User: A binder for this site on the Spongiactinospora STAS domain-containing protein must cover greasy side chains while satisfying acidic neighbours that prefer water. How can a nanobody do both?

Target: MTEHPSDHAPRRMYGGPFLTVRLDHRDTIRSVLAVDGELDVATAPLLVSAMSKVATGGRRHLTVETGGLVFCDVAGARGLLAGQQRLADRGLTMELANVPGTVRRTLDLTGLLNSFRLVPD

Starting nanobody: EVQLVESGGGLVQTGGSLRLSCTASGSISLRYSSGWYRQVPGTQYELVAGISSLGRLKYEDSVKGRFTISRDNAKNTLYLQMNSLKPEDTGMYYCAGPDVVLMKESWGQGTQVTVSS

Computed backbone of the complex, before any changes:
């Protein structure tokens, strides 16, 4: 088996410059994860990793602030769903805040819209 | 089986130009956030140039204005035009993009760029 450069790369570069996630522990019960940029197959792992940190941090509720998303494809939407499932498996609840119209349309067209709690309603 | 193939590297004098190409096959799709990375001797791997799904571009500061990334989605091919090359640009250049089946970033074998004084 030929060694591959990815086996030796010390730094992960999962489309990193095109999605920014920022975690803020609002209080002892709720965290807010602000997401800006493009959510696709290359960037979704960054989001899932950030959501997993919330699941181990002792909070009970996560708000994913999506107002800064300019793009979300099917893989991005599935990443959101996978992250939600991991939170639910640990007893946490999740909501999506300020979902942009284009992202909402993607969720609707992929049949995933009803899988999320959207705020504001 | 190699699913990312870089080409276009070589030896060039200071001030010269090279055009790198990277063609993906199989389950790798360069229409998503993809890029060129390099390892310059004595440094860690670093992003040289990236292109997003929407076509937004990012460049390392030291190459901005000299390097241009572009993509041909129909050919599943990523390009890096490198102009005004400097000895400091010497290194192994890798193409990277997502494997949409394995859901992880995949890297090519790399192509050597050597810039002589």
């Amino acid at each position: 088996m030929t060694e591959h450069p990815s086996d030796h790369a010390p730094r992960r570069m999962y489309g990193g410059p095109f999605l920014t996630v920022r975690l803020d522990h609002r209080d002892t019960i709720r965290s807010v994860l602000a997401v800006d940029g493009e959510l696709d197959v290359a960037t979704a792992p960054l989001l899932v990793s950030a959501m997993s940190k919330v699941a181990t941090g002792g909070r009970r509720h996560l708000t994913v602030e999506t107002g800064g998303l300019v793009f979300c494809d099917v893989a991005g939407a599935r990443g959101l769903l996978a992250g939600q499932q991991r939170l639910a498996d640990r007893g946490l609840t999740m909501e999506l805040a300020n979902v942009p119209g284009t992202v909402r349309r993607t969720l609707d067209l992929t049949g995933l819209l009803n899988s999320f709690r959207l705020v504001p309603d | 089986e190699v699913q990312l193939v870089e080409s276009g590297g070589g030896l060039v004098q200071t001030g010269g130009s090279l055009r790198l190409s990277c063609t993906a096959s199989g389950s790798i799709s360069l229409r998503y956030s993809s890029g060129w990375y390099r390892q310059v001797p004595g440094t860690q791997y670093e992003l040289v140039a990236g292109i997003s799904s929407l076509g937004r571009l990012k460049y390392e500061d030291s190459v901005k204005g000299r390097f241009t990334i572009s993509r041909d989605n129909a050919k599943n091919t990523l390009y890096l035009q490198m102009n005004s090359l400097k000895p400091e640009d010497t290194g192994m250049y890798y193409c990277a993009g997502p494997d949409v089946v394995l859901m992880k970033e995949s890297w090519g074998q790399g192509t050597q760029v050597t810039v002589s004084s």

Reply: All structures and binding effects here are predictions, as none of these binders has been made or tested. Numbering runs sequentially along each chain, without an antibody scheme. Each step makes substitutions in the template, the best binder so far.

User: Tyrosine 32 rests on target Val41. Does changing it to lysine give the target a stronger partner?

Reply: No, a predicted equivalent, so the template stays. The lysine touches target Asp40 and Val41 and forms a salt bridge with Asp73. The cost of pulling water off the charges may cancel the gain.

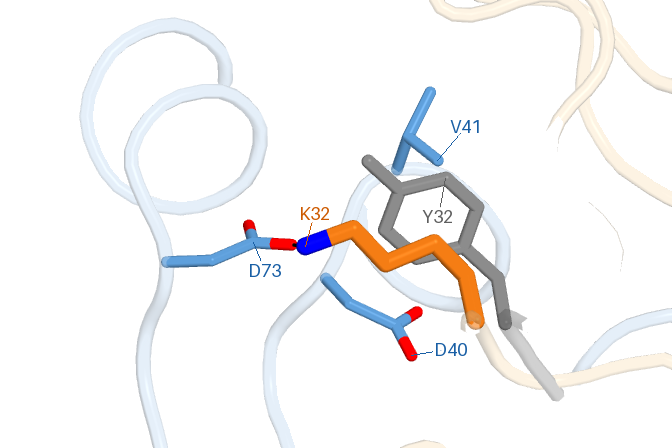
Tyrosine 32 (gray) to lysine (orange), with target Asp40, Val41 and Asp73 (blue). Throughout, dashed lines are the polar contacts of just the one model drawn; the text follows the consensus of the predictions, so the two can differ.

User: Tighter or looser binding after tyrosine 32 to valine and glutamate 105 to leucine? The tyrosine meets target Val41; the glutamate grazes Met13 and Tyr14.

Reply: Tighter, as modelled, and this becomes the template. Valine keeps target Val41, leucine settles against Tyr14, and binder Ser33 gains a backbone hydrogen bond to target Asp40. Leucine plausibly suits an aromatic neighbour better than a charge does, though neither substitution is isolated.

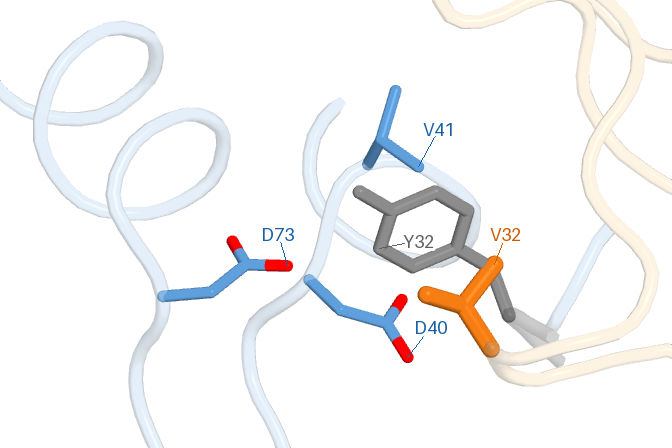
Tyrosine 32 to valine, with target Asp40, Val41 and Asp73.

User: How does a variant with glycine 50 to phenylalanine, isoleucine 51 to leucine, lysine 58 to isoleucine and proline 98 to phenylalanine rank? The first two skim target Phe18, lysine covers Pro17 and Phe18, and proline covers Val41 and Ala42.

Reply: Far below the template in predicted binding. No reliable pose emerges, so crowding by the new rings is only a guess.

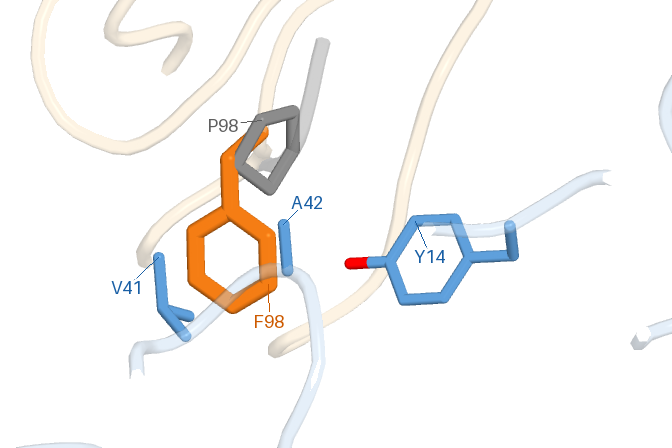
Proline 98 to phenylalanine, overlaid on the template's pose, with target Tyr14, Val41 and Ala42.

User: Predict the consequence of arginine 56 to aspartate and lysine 58 to arginine. Arginine 56 pairs with target Glu38; the lysine lies on Pro17 and Phe18.

Reply: Probably much weaker engagement. Position 58 keeps its contacts, but aspartate puts a negative charge beside target Glu38, likely turning attraction into repulsion.

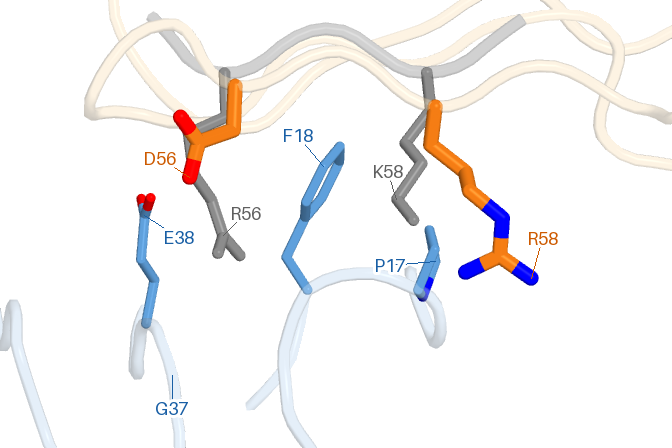
Arginine 56 to aspartate and lysine 58 to arginine, with target Pro17, Phe18 and Glu38.

User: Do isoleucine 51 to leucine, proline 98 to phenylalanine, methionine 103 to isoleucine and leucine 105 to phenylalanine make a stronger partner? Together, the old residues brush target Phe18 and contact Val41, Ala42, Ala75 and Tyr14.

Reply: No, a far weaker one is predicted, with no dependable pose. The first two substitutions recur from step three, making them suspects without separating their effects.

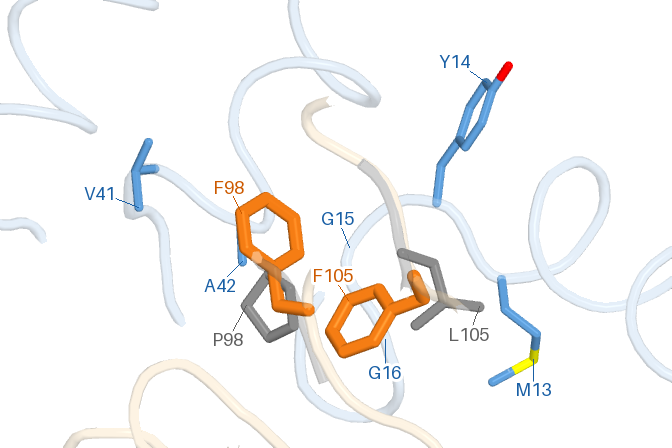
Proline 98 and leucine 105 to phenylalanine, with target Tyr14, Val41 and Ala42.

User: Tighter or looser after serine 52 to lysine and leucine 105 to isoleucine? Serine touches target Phe18 and hydrogen-bonds to Glu38; leucine meets Tyr14.

Reply: Much looser, by prediction, and the binder's placement is uncertain. Lysine may be too long for the serine's space, despite its complementary charge.

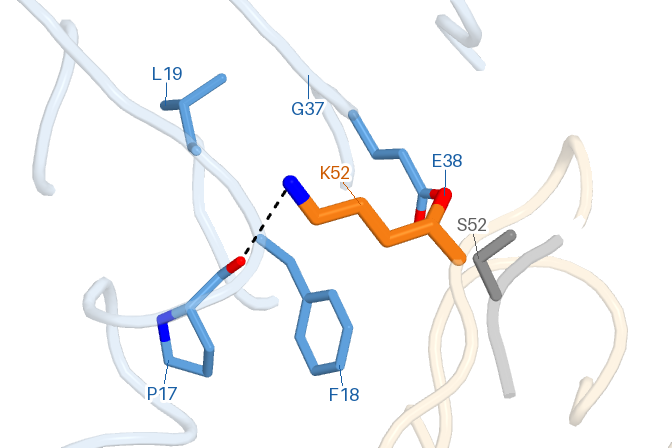
Serine 52 to lysine, with target Phe18 and Glu38.

User: Rank this combination: leucine 30 to phenylalanine, proline 98 to glycine, methionine 103 to phenylalanine and lysine 104 to glycine. Leucine has no steady contact, proline meets target Val41 and Ala42, methionine meets Val41 and Ala75, and lysine grazes Tyr14.

Reply: Above the template in predicted binding, so all four carry forward. Binder Phe103 reaches target Ala44, Pro45 and Gly79, and binder Gly104 hydrogen-bonds to target Val41, backbone to backbone. Position 105 gains target Ala42, position 98 now barely makes contact, and position 30 stays uninvolved. The glycines may let this loop, CDR3, settle closer.

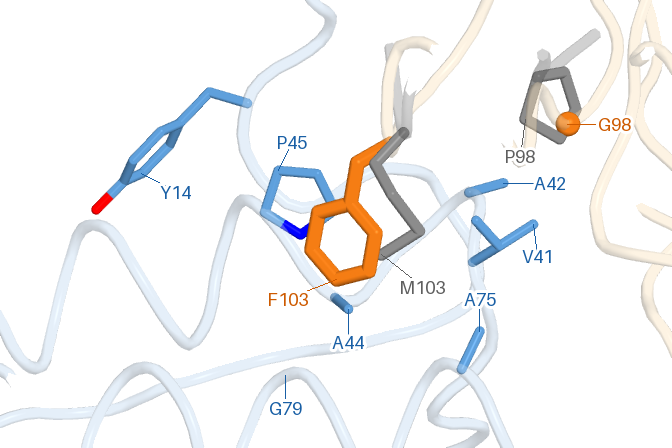
Methionine 103 to phenylalanine and proline 98 to glycine, with target Val41, Ala44, Pro45 and Gly79.

User: Predict the effect of serine 33 to aspartate and glycine 50 to serine. Serine 33 hydrogen-bonds to target Asp40; the glycine skims Phe18.

Reply: Probably far weaker engagement. There is no trustworthy pose, but an acid facing target Asp40 would plausibly be repelled.

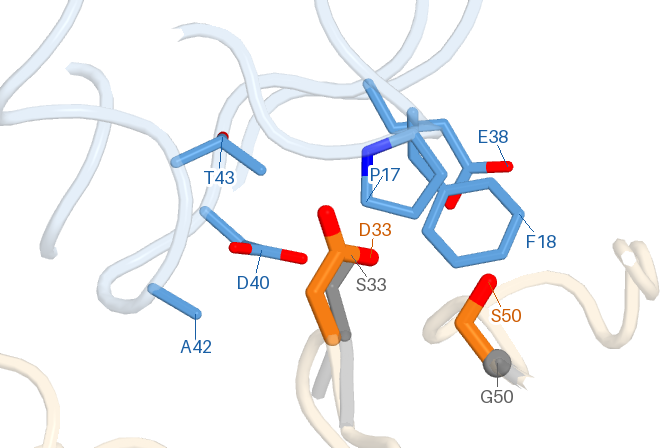
Serine 33 to aspartate and glycine 50 to serine, overlaid on the template's pose, with target Phe18 and Asp40.

User: Do valine 32 to threonine, serine 52 to methionine, phenylalanine 103 to histidine and leucine 105 to glycine yield a stronger partner? Their respective target contacts are Asp40 and Val41; Phe18 and Glu38; Ala44, Pro45 and Gly79; and Ala42.

Reply: No, a much weaker one is expected. The pose is unresolved, though losing both nonpolar surface and the serine hydroxyl could contribute.

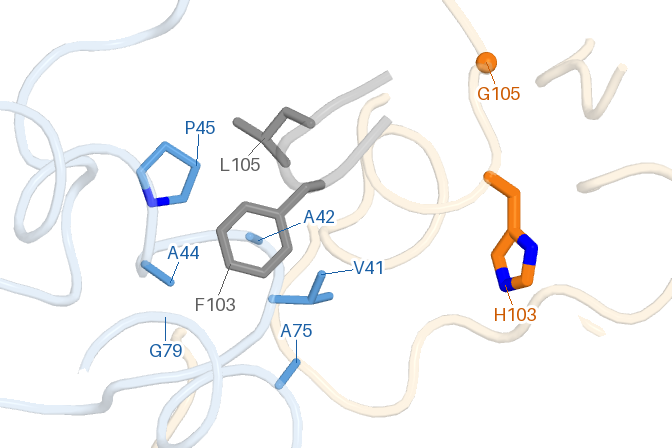
Phenylalanine 103 to histidine and leucine 105 to glycine, overlaid on the template's pose, with target Ala42, Ala44 and Pro45.

User: Tighter or looser after isoleucine 51 to threonine, serine 53 to histidine, leucine 54 to methionine and phenylalanine 103 to tyrosine? Isoleucine brushes target Phe18, serine bonds to Glu38 and Asp40, leucine meets Glu38, Val70 and Phe71, and phenylalanine covers Ala44, Pro45 and Gly79.

Reply: Far looser, as computed. Tyrosine hydrogen-bonds to the target backbone at Ala75 and Gly79, but position 53 loses its bond to target Asp40, and binder Arg56 loses its salt bridge. Those losses may outweigh the gain.

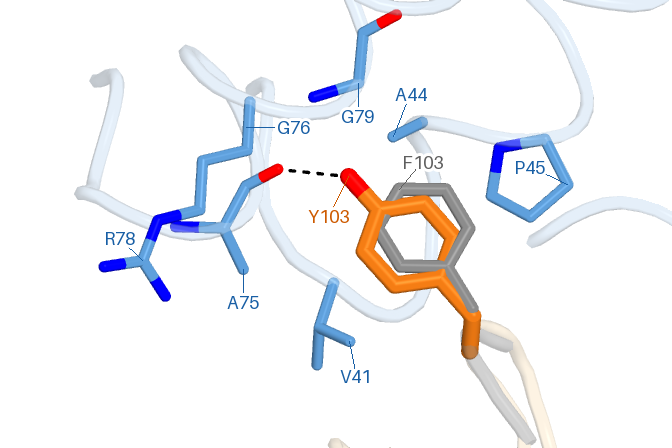
Phenylalanine 103 to tyrosine, with target Ala44, Ala75 and Gly79.

User: Where do glycine 98 to proline, phenylalanine 103 to methionine, glycine 104 to arginine and leucine 105 to isoleucine rank together? Currently, 98 grazes target Val41 and Ala42, 103 covers Ala44, Pro45 and Gly79, 104 bonds to Val41, and 105 touches Ala42.

Reply: Far below the template in modelled binding. Methionine falls back to target Val41 and Ala75, and binder positions 104 and 33 lose their backbone bonds. This seems to undo the loop's closer fit.

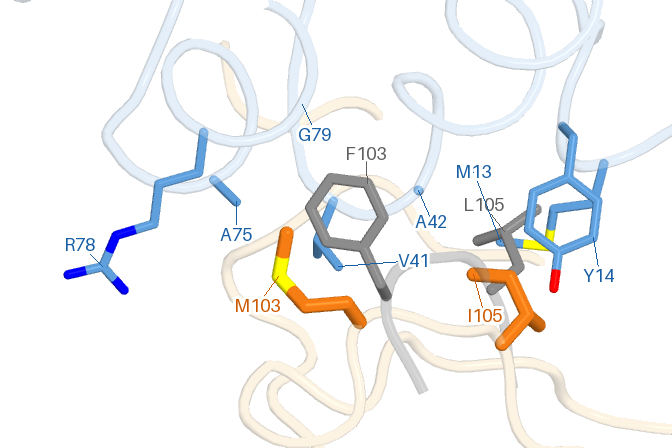
Phenylalanine 103 to methionine and leucine 105 to isoleucine, with target Tyr14, Val41 and Ala75.

User: Predict what follows from valine 32 to lysine, serine 53 to tyrosine, valine 100 to tryptophan and phenylalanine 103 to isoleucine. Both valines touch target Val41, serine bonds to Glu38 and Asp40, and phenylalanine covers the patch around Pro45.

Reply: Probably weaker engagement. Lysine pairs with target Asp73 and tryptophan reaches Ala75, but tyrosine lacks the Asp40 bond and isoleucine retains only Pro45. The new contacts apparently cannot compensate.

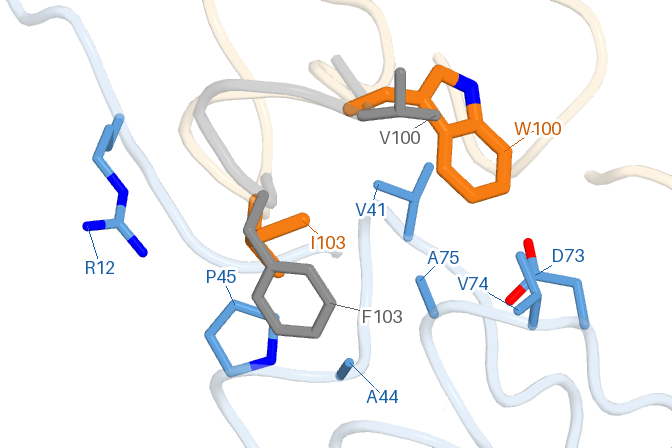
Valine 100 to tryptophan and phenylalanine 103 to isoleucine, with target Val41, Pro45 and Ala75.

User: Do serine 53 to glycine and arginine 56 to lysine make a stronger partner? Serine contacts target Glu38, Asp40 and Phe71; arginine pairs with Glu38.

Reply: No, a far weaker one in the prediction. Glycine keeps only the backbone bond to target Glu38, while lysine lies on Phe18 without a salt bridge. Positive charge alone may not reproduce arginine's reach and geometry.

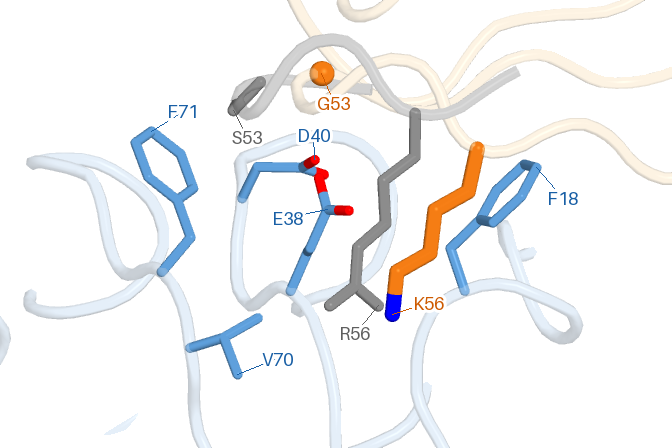
Serine 53 to glycine and arginine 56 to lysine, with target Phe18, Glu38 and Asp40.

User: Tighter or looser after glycine 104 to leucine alone? The glycine's backbone bonds to that of target Val41.

Reply: Much looser, as modelled. That bond disappears, and binder Phe103 slides from target Ala44 and Pro45 toward Val74 and Arg78. Glycine probably permits a close approach or backbone shape that larger residues hinder.

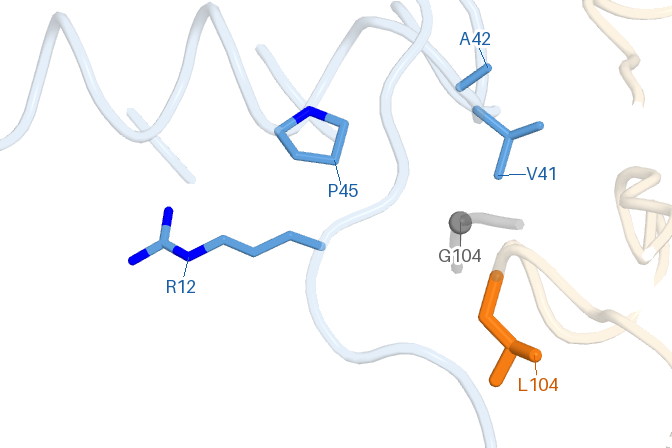
Glycine 104 to leucine, with target Val41, Ala42 and Pro45.

User: How does valine 32 to tyrosine rank? The valine touches target Asp40 and Val41.

Reply: Level in predicted binding, so valine stays. Tyrosine touches the same residues, although the pose shifts. This tolerance hints that binder Leu105 matters more in step two.

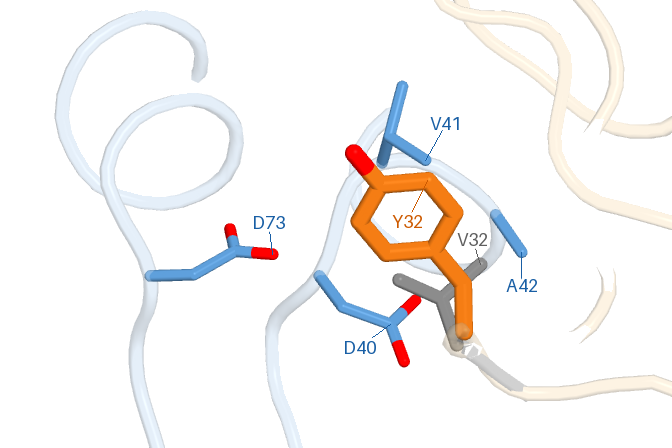
Valine 32 to tyrosine, with target Asp40 and Val41.

User: Predict the consequence of arginine 56 to tyrosine and glycine 98 to alanine. Arginine pairs with target Glu38; glycine skims Val41 and Ala42.

Reply: Probably weaker engagement. Alanine meets target Ala42, and the shifted binder gains backbone bonds to Arg12 and Met13. Losing the salt bridge, along with position 103's contacts with target Ala44 and Gly79, likely costs more.

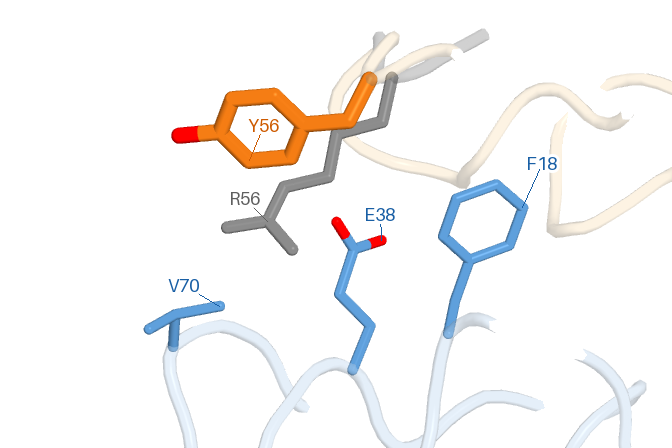
Arginine 56 to tyrosine, with target Phe18 and Glu38.

User: Do glycine 50 to threonine, serine 52 to threonine, arginine 56 to lysine and phenylalanine 103 to isoleucine give a stronger partner? Glycine brushes target Phe18, serine and arginine engage Glu38, and phenylalanine covers the Pro45 patch.

Reply: No, a far weaker one is predicted. Without a credible pose, contacts cannot explain the result.

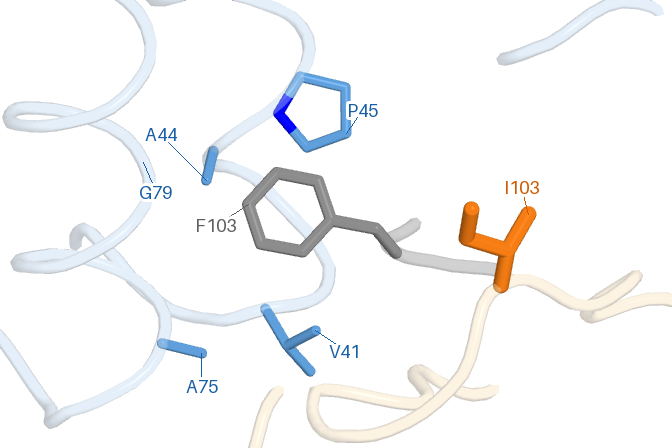
Phenylalanine 103 to isoleucine, overlaid on the template's pose, with target Ala44, Pro45 and Gly79.

User: Tighter or looser after lysine 58 to tryptophan? Lysine lies against target Pro17 and Phe18 and hydrogen-bonds to the proline's backbone.

Reply: Tighter, by prediction, making this the template. Tryptophan gives up the hydrogen bond but covers both residues, and binder Phe103 gains target Val48. A broad ring probably suits this nonpolar surface better than a flexible, charged chain.

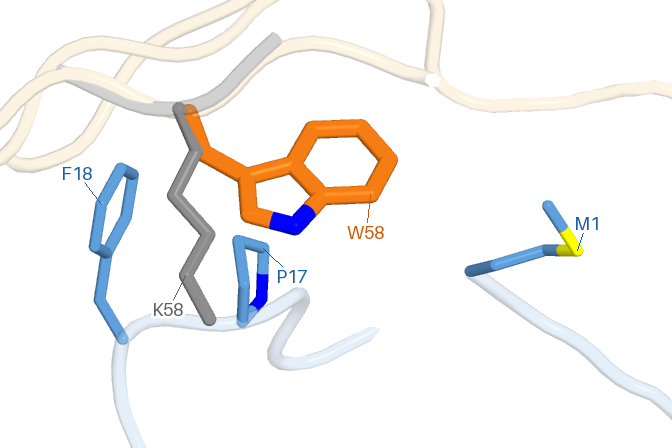
Lysine 58 to tryptophan, with target Pro17 and Phe18.

User: Which design is best overall, and what does this target want?

Reply: That last template, predicted to bind far better than the start: EVQLVESGGGLVQTGGSLRLSCTASGSISFRVSSGWYRQVPGTQYELVAGISSLGRLWYEDSVKGRFTISRDNAKNTLYLQMNSLKPEDTGMYYCAGGDVVLFGLSWGQGTQVTVSS

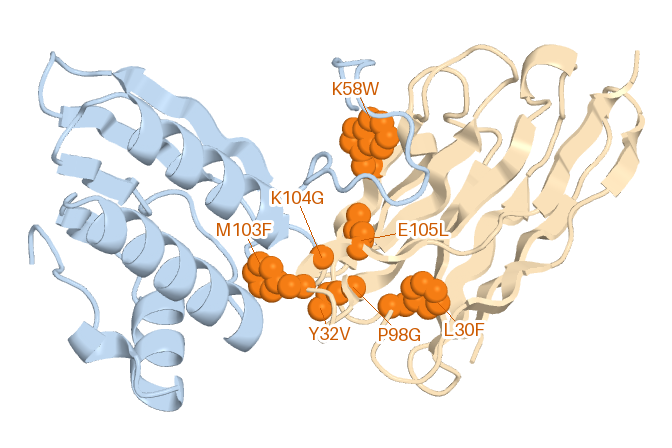
The final complex, with the target pale blue, the binder pale orange and side chains differing from the start as orange spheres.

At the target's acidic Glu38 and Asp40, the predictions favor small hydrogen-bond donors and a well-placed positive charge: binder Ser33, Ser52, Ser53 and Arg56, supported by the backbone of Leu54. On the nonpolar surfaces, they favor binder Trp58 over target Pro17 and Phe18, binder Phe103 against target Ala44, Pro45, Val48 and Gly79, and binder Leu105 on target Ala42. They also favor glycine at binder position 104, while position 32 tolerates variety.

They disfavor acids facing the target's acids, bulk replacing those serines or binder Gly104, and a large ring at position 98. Single substitutions support binder Trp58 and Gly104; the other preferences are inferred from combined changes and are less certain.